# Fitting a helical minibinder to a winged helix protein

The target is a winged helix-turn-helix domain-containing protein from Providencia: MTDLPTVQNLMDNIDYNEKESMILLSGNVVYNPLKRTLSREKNVVNLSENESCLLKLLLIKTNSKREVMYEIWEKRGTIVTESSYYKLVRQLRQSFKKVDSMKI

The starting binder has 64 residues: SEEEIIKLAAQVLEELIKKSKGSRSLAIALASAMIQQIRKQESPEEKKKVLINQVEIYKEIIQD

Folding the sequences together gives this model.
């Protein structure tokens, strides 16, 4: 059991998963950007469109908070504040907590 | 050097994950993404800039 993945494990995962309909996030948690789901074994957690968009942005490219807000909301014509960003982050965190806590 | 920057990034993320009150899976996924983004940069100066920026962003996401 390891508290953290080794540096080698972190280095090996991201390029492979970027182009797939299934992206392995950590050991046994899989993200499907097409279905907008997080899954662990047989358990599935659905993500909102914004949660899924946020996760993709965080995984694929370097971002600032301002760039994230632009891509998710302002690009589509919605005016938001930073409170909308932090609420979305909280939602994504809770979805991950849910998938982590589900019984196998 | 590049290896030193990547090792520093791994150390910072390890500490953030240990202190995480959120999901370890989210923290690990973001750590892996940061390492990959750092490796995409060609110069040590740009790698360091990515490290600093992404630590600030990821810290807010994984903590609460």
């Amino acid at each position: 059991m390891t508290d953290l993945p080794t540096v080698q494990n972190l280095m090996d995962n991201i390029d492979y998963n970027e182009k797939e309909s299934m992206i392995l996030l950590s050991g046994n948690v899989v993200y499907n950007p097409l279905k907008r789901t997080l899954s662990r074994e047989k358990n599935v957690v659905n993500l909102s469109e914004n949660e899924s968009c946020l996760l993709k942005l965080l995984l694929i490219k370097t971002n600032s908070k301002r760039e994230v807000m632009y891509e998710i909301w302002e690009k589509r014509g919605t005016i938001v504040t930073e409170s909308s960003y932090y609420k979305l982050v909280r939602q994504l965190r809770q979805s991950f907590k849910k998938v982590d806590s589900m019984k196998i | 050097s590049e290896e030193e920057i990547i090792k520093l990034a791994a150390q910072v993320l390890e500490e953030l994950i240990k202190k995480s009150k959120g999901s370890r899976s989210l923290a690990i996924a973001l750590a892996s993404a940061m390492i990959q983004q750092i490796r995409k940069q060609e110069s040590p100066e740009e790698k360091k800039k990515v490290l600093i920026n992404q630590v600030e962003i990821y810290k807010e996401i994984i903590q609460d």

The binder's first helix lies against the target's N-terminal stretch, from Leu4 to Met11. Its second helix crosses a hydrophobic surface that includes target Leu10, Leu25, Leu58 and Phe96, with hydrogen bonds to target Asp100 at one end and the Lys61–Thr62 loop at the other. Its third helix runs from that loop toward target Val89 and Arg93.

All structures and binding effects here are computed, not measured. Each step changes the parent sequence, meaning the best binder so far.

## The hydrophobic surface and its neighboring loop

Ile61His, in the binder's third helix, is predicted to make a poorer binder than the parent sequence. Histidine still rests against target Leu58 and Val89, but the backbone hydrogen bond to target Arg93 disappears, as does the bond from binder Tyr58 to target Leu58. A polar ring probably suits this greasy patch less well, and isoleucine stays.

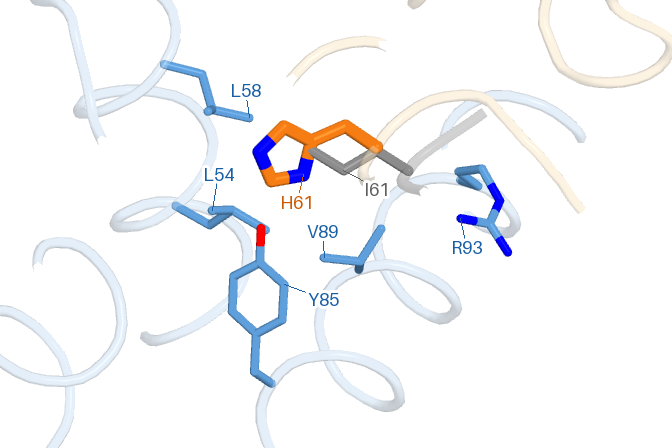
Ile61His near target Leu58, Val89 and Arg93, with the old side chain gray, the new one orange and target residues blue. Dashes in these pictures mark polar contacts in a single prediction; the text follows the consensus of the predictions, so the two can differ.

The binder carrying Lys21Gln and Ala29Met shows a loss of predicted affinity. Loop position 21 gives up a faint contact with target Lys97. In the second helix, methionine reaches beyond target Leu25 to Ile14, Leu55 and Leu59, while binder Ala33 loses its hold on that same Leu59. Crowding may be the problem, though either change could be responsible.

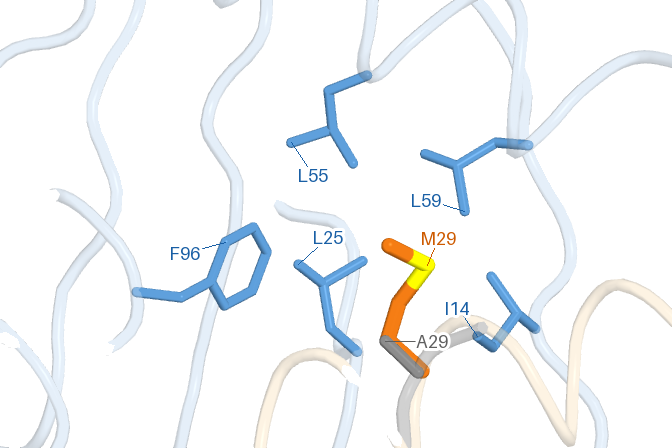
Ala29Met among target Ile14, Leu25, Leu55 and Leu59.

After Ala31Asn and Gln37Ser, both in the second helix, modelled binding moves downward. Position 31 leaves target Leu10. Glutamine at 37 hydrogen-bonds to the backbone of target Leu58, Lys61 and Thr62, whereas the shorter serine only grazes the loop. The whole binder also shifts, making the blame hard to divide.

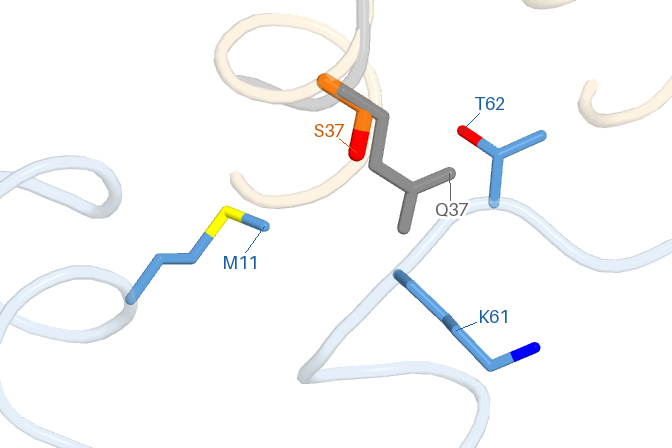
Gln37Ser near target Met11, Lys61 and Thr62, with the old binder overlaid on the new pose.

Asn53Thr, in the third helix, is predicted to be binding-neutral. A hydrogen bond to the backbone of target Asn63 gives way to packing against Thr62, apparently an even trade. The parent sequence is kept.

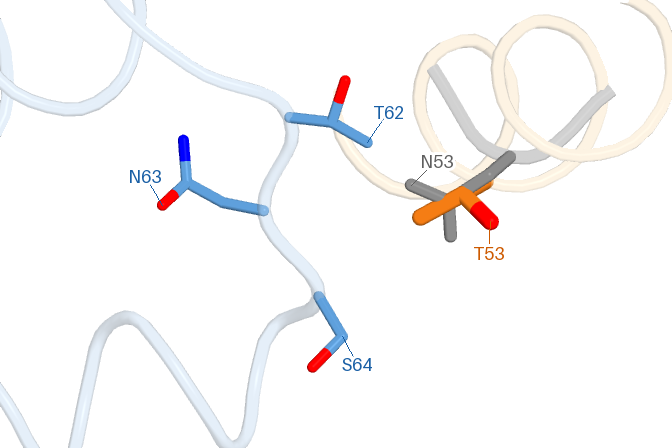
Asn53Thr beside target Thr62, Asn63 and Ser64.

## Around target Phe96 and Asp100

With Ile6Val and Ser25Asp, predicted binding weakens. The shorter valine in the first helix lets go of target Met11. Near the start of the second helix, aspartate puts a negative charge beside target Asp100, where serine offers a hydrogen bond, and binder Ser23 and Arg24 lose their bonds to Asp100 too. Repulsion is a likely contributor.

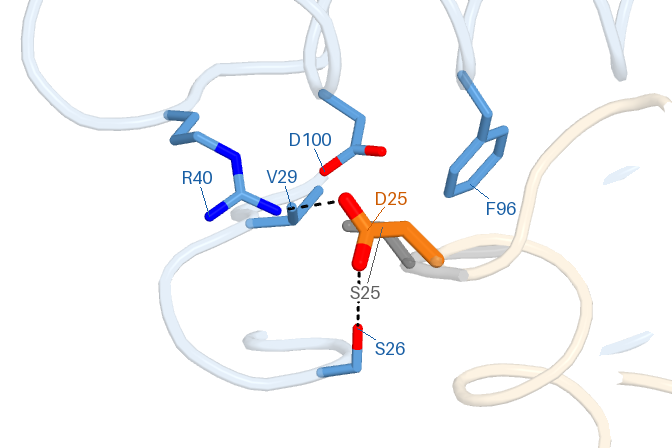
Ser25Asp near target Ser26, Val29, Phe96 and Asp100.

For Ser25Phe together with Asp64Ser, the computed verdict is unfavorable. The ring touches target Gly27, Val29, Arg40 and Phe96, but cannot replace serine's hydrogen bonds to Ser26 and Asp100. At the binder's tail, a salt bridge with target Arg93 becomes a backbone hydrogen bond. Either polar loss could outweigh the added packing.

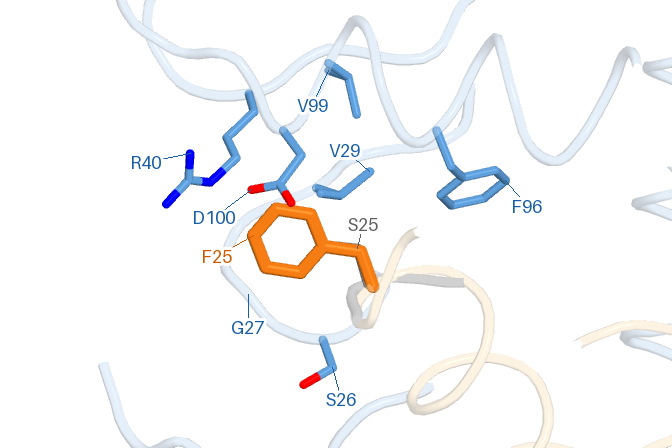
Ser25Phe among target Gly27, Val29, Arg40, Phe96 and Asp100.

Ser25Thr alone is predicted to give a better binder. Threonine keeps a hydroxyl and a hydrogen bond to target Asp100, while its packing extends from Phe96 to target Leu25, Ser26 and Val29. The extra methyl group seems to fill hydrophobic space without sacrificing that polar anchor. This design becomes the parent sequence.

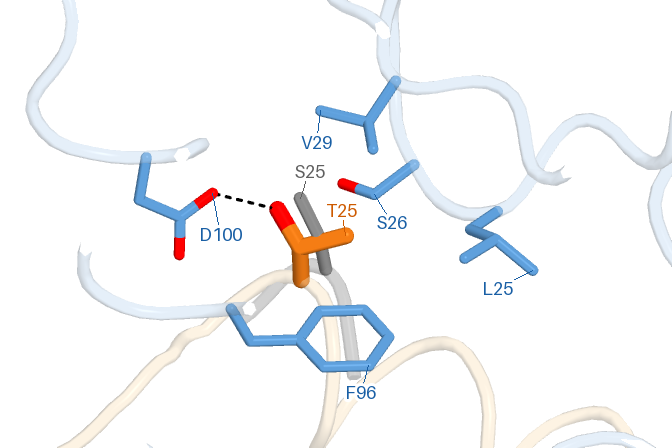
Ser25Thr among target Leu25, Ser26, Val29, Phe96 and Asp100.

Compared with this new parent, the binder carrying Ser23Ala shows essentially no change in expected affinity. This loop residue loses its hydrogen bond to target Asp100 and most of its contact with Phe96, while binder Ser32 gains contacts with target Leu10 and Ile14. The hydroxyl at 23 looks dispensable, but the change is not adopted.

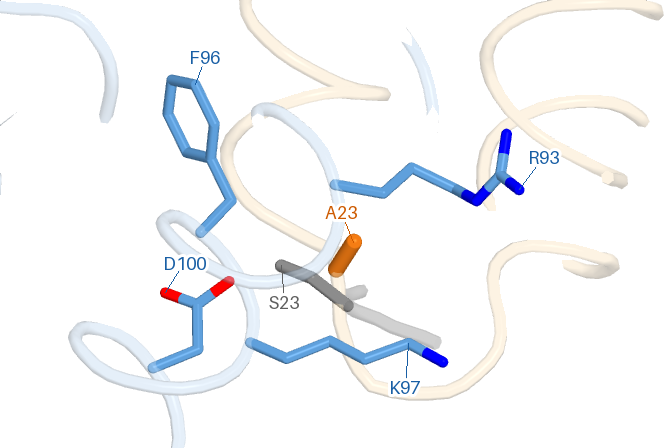
Ser23Ala near target Arg93, Phe96, Lys97 and Asp100.

After Arg24Leu and Thr25Leu, modelled binding falls sharply. Position 24 loses only glancing contacts with target Asp3 and Asp100. Leucine at 25 still sits against target Val29 and Phe96 but makes no hydrogen bond to Asp100, and binder Ser23 loses its own. This fits a need for a small hydroxyl side chain at 25, although removing a positive charge near acidic residues may also matter.

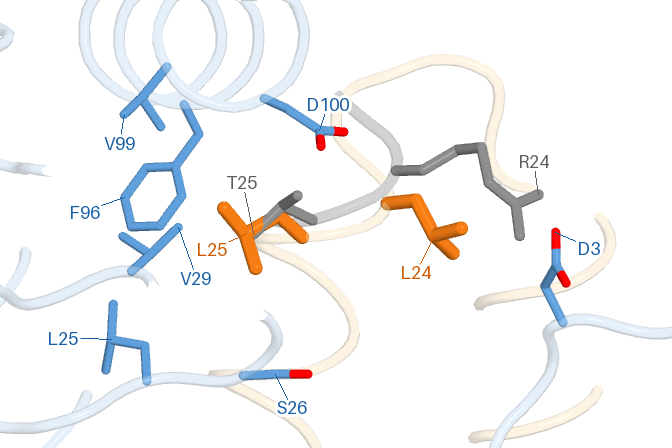
Arg24Leu and Thr25Leu near target Asp3, Val29, Phe96 and Asp100.

## Along the second and third helices

Arg39Ile, late in the second helix, is neutral for predicted binding. Arginine only brushes target Gln8 and Met11, and isoleucine likewise skims Met11, so little is exchanged. Arginine stays.

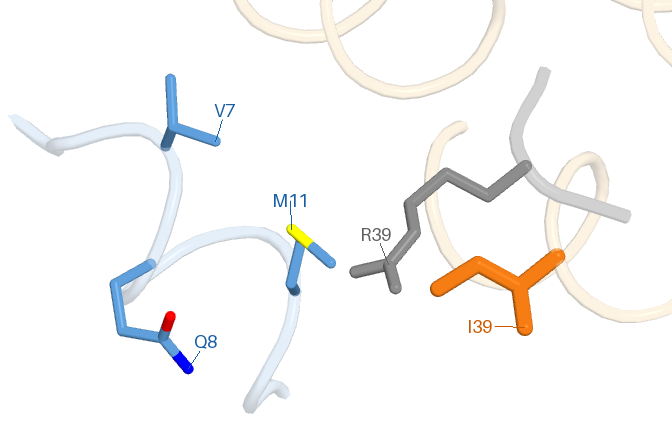
Arg39Ile near target Val7, Gln8 and Met11.

With Gln37Arg and Glu60Asp, computed binding weakens. Arginine bonds to the backbone of target Leu58, Leu59 and Lys61, but drops glutamine's hydrogen bonds to Thr62. In the third helix, aspartate still touches target Tyr86 yet no longer hydrogen-bonds to it, perhaps because it is a carbon shorter. This step cannot separate the two effects.

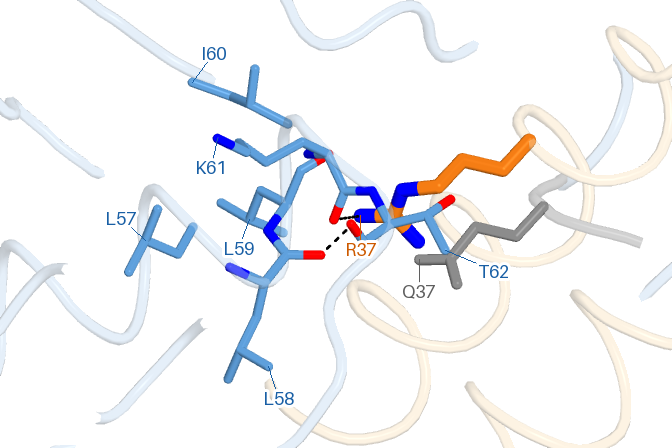
Gln37Arg beside target Leu58, Leu59, Lys61 and Thr62.

The prediction for Arg39Gln is unfavorable. Glutamine settles against target Met11, and binder Ser32 picks up target Ile14. These added contacts do not explain the loss.

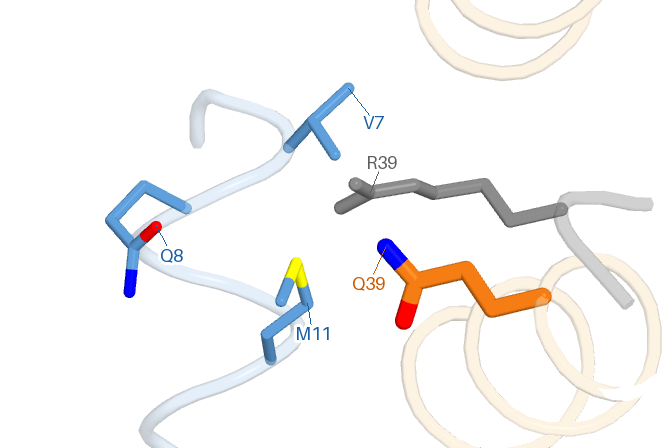
Arg39Gln near target Val7, Gln8 and Met11.

Ser32Tyr with Ile62Asp is predicted to leave a far poorer binder. Tyrosine presses against target Leu10, Met11 and Ile14, where serine makes little contact, while position 62 remains at the fringe of target Arg93. Binder Gln54, Tyr58 and Glu60 lose hydrogen bonds to target Asn63, Leu58 and Tyr86, respectively, though Glu60 finds Tyr85. The bulky ring may disturb the fit, or aspartate may unsettle the third helix.

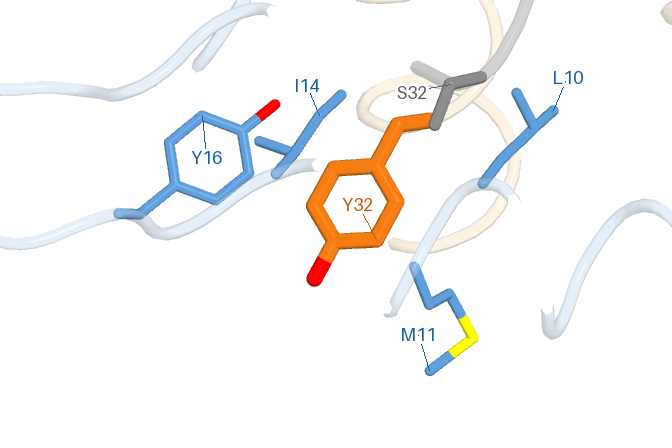
Ser32Tyr among target Leu10, Met11, Ile14 and Tyr16.

The binder carrying Leu30Gly and Gln63Glu shows lower predicted affinity than the parent sequence. Glycine removes the side chain that covers target Leu58, while position 63 keeps its backbone bond to target Arg93. Lost packing and a floppier second helix are plausible causes, but the added charge is not ruled out.

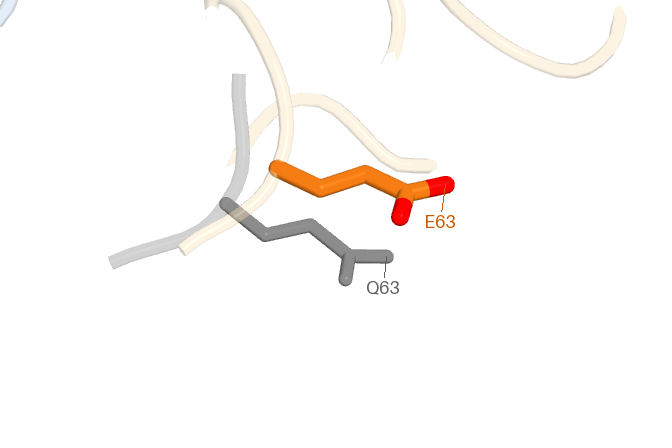
Gln63Glu, with no target residue close enough to be drawn.

## Both ends of the second helix

After Ser23Leu and Gln37Arg, modelled binding moves upward. Leucine trades serine's contacts with target Phe96 and Asp100 for packing against Arg93 and Lys97, whose long side chains offer hydrocarbon surface. Arginine bonds to the backbone of target Leu58 and Lys61 and lies along Lys61 and Thr62. Binder Thr25 also gains a hydrogen bond to target Ser26, and binder Glu60 engages target Tyr85.

Since Gln37Arg fares worse when paired with Glu60Asp, its partner appears to matter, and neither change here can claim the gain alone. Both enter the parent sequence.

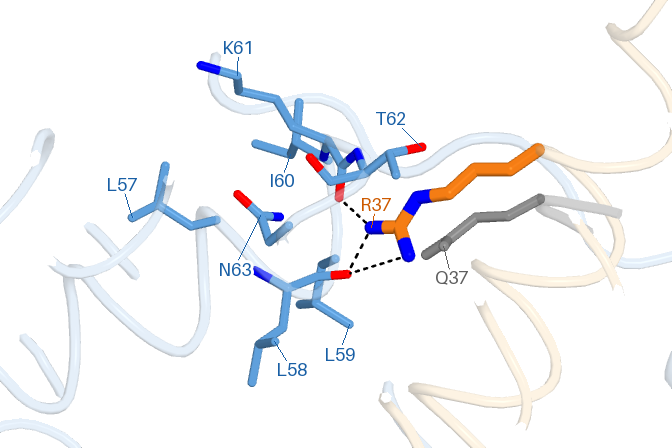
Gln37Arg beside target Leu58, Lys61, Thr62 and Asn63.

Arg24Pro is a predicted loss for binding. In this parent, arginine touches target Leu4 and bonds to the backbone of Asp3, while its own backbone bonds to target Asp100. Proline merely rests against Asp100. It has neither arginine's reach nor a backbone NH to donate, which probably accounts for the result.

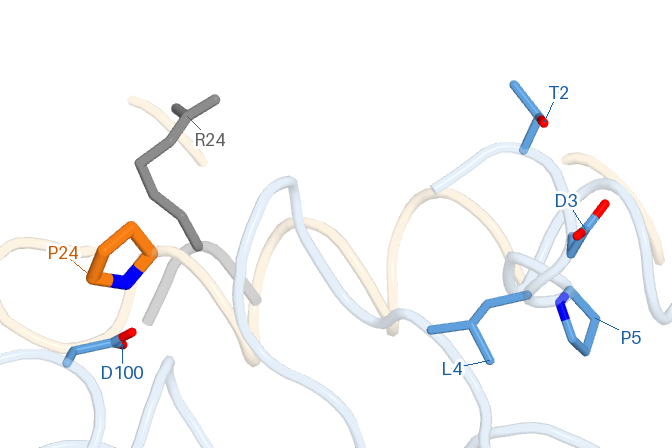
Arg24Pro near target Asp3, Leu4 and Asp100.

With Gly22Asp and Ile35His, binding is expected to weaken. Aspartate forms a salt bridge with target Lys97, while position 35 moves from target Leu10 to Met11 and binder Asp64 loses its backbone bond to target Arg93. The new charge pair may not repay the loss of a flexible loop glycine or of isoleucine's hydrophobic contact. Neither change is kept.

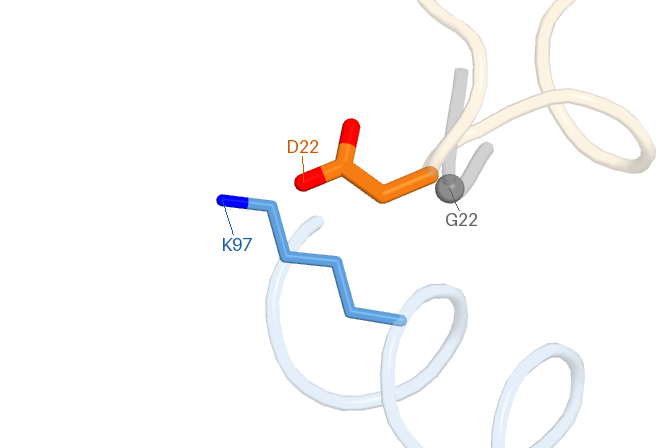
Gly22Asp beside target Lys97.

## What this target wants

The best design carries Ser23Leu, Ser25Thr and Gln37Arg. It is predicted to bind far better than the start, with a confidently modelled interface.

Its sequence is: SEEEIIKLAAQVLEELIKKSKGLRTLAIALASAMIQRIRKQESPEEKKKVLINQVEIYKEIIQD

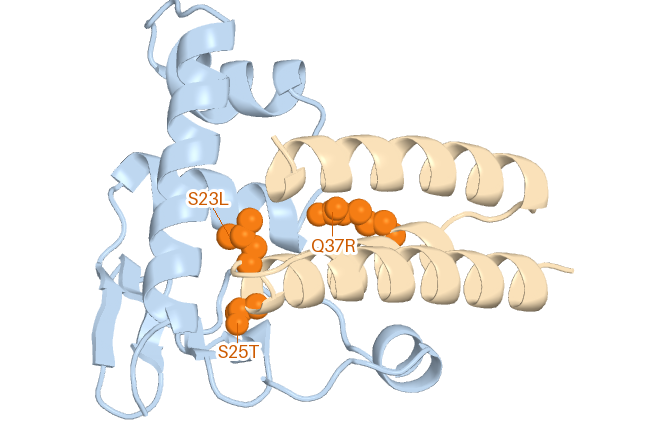
The final complex, with the target pale blue, the binder pale orange and side chains that differ from the start as orange spheres.

The predictions most clearly favor threonine at binder position 25, small enough to tuck against target Val29 and Phe96 while bonding to Asp100. Designs with aspartate, phenylalanine or leucine there all fare worse, though each carries a second change. Also favored, as a pair, are leucine at 23 against target Arg93 and Lys97, and arginine at 37, a long hydrogen-bond donor that reaches the target backbone at Leu58 and Lys61.

Elsewhere in the binder, the predictions favor keeping Arg24 rather than proline, and hydrophobic Ile61 over target Leu58 and Val89. Paired changes give more tentative support to Leu30, Ile35, the reach of Glu60, and small residues at 29 and 32. They argue against putting polar groups on the hydrophobic surface, placing negative charge beside target Asp100, or adding bulk that wins contacts at the expense of the surrounding hydrogen bonds.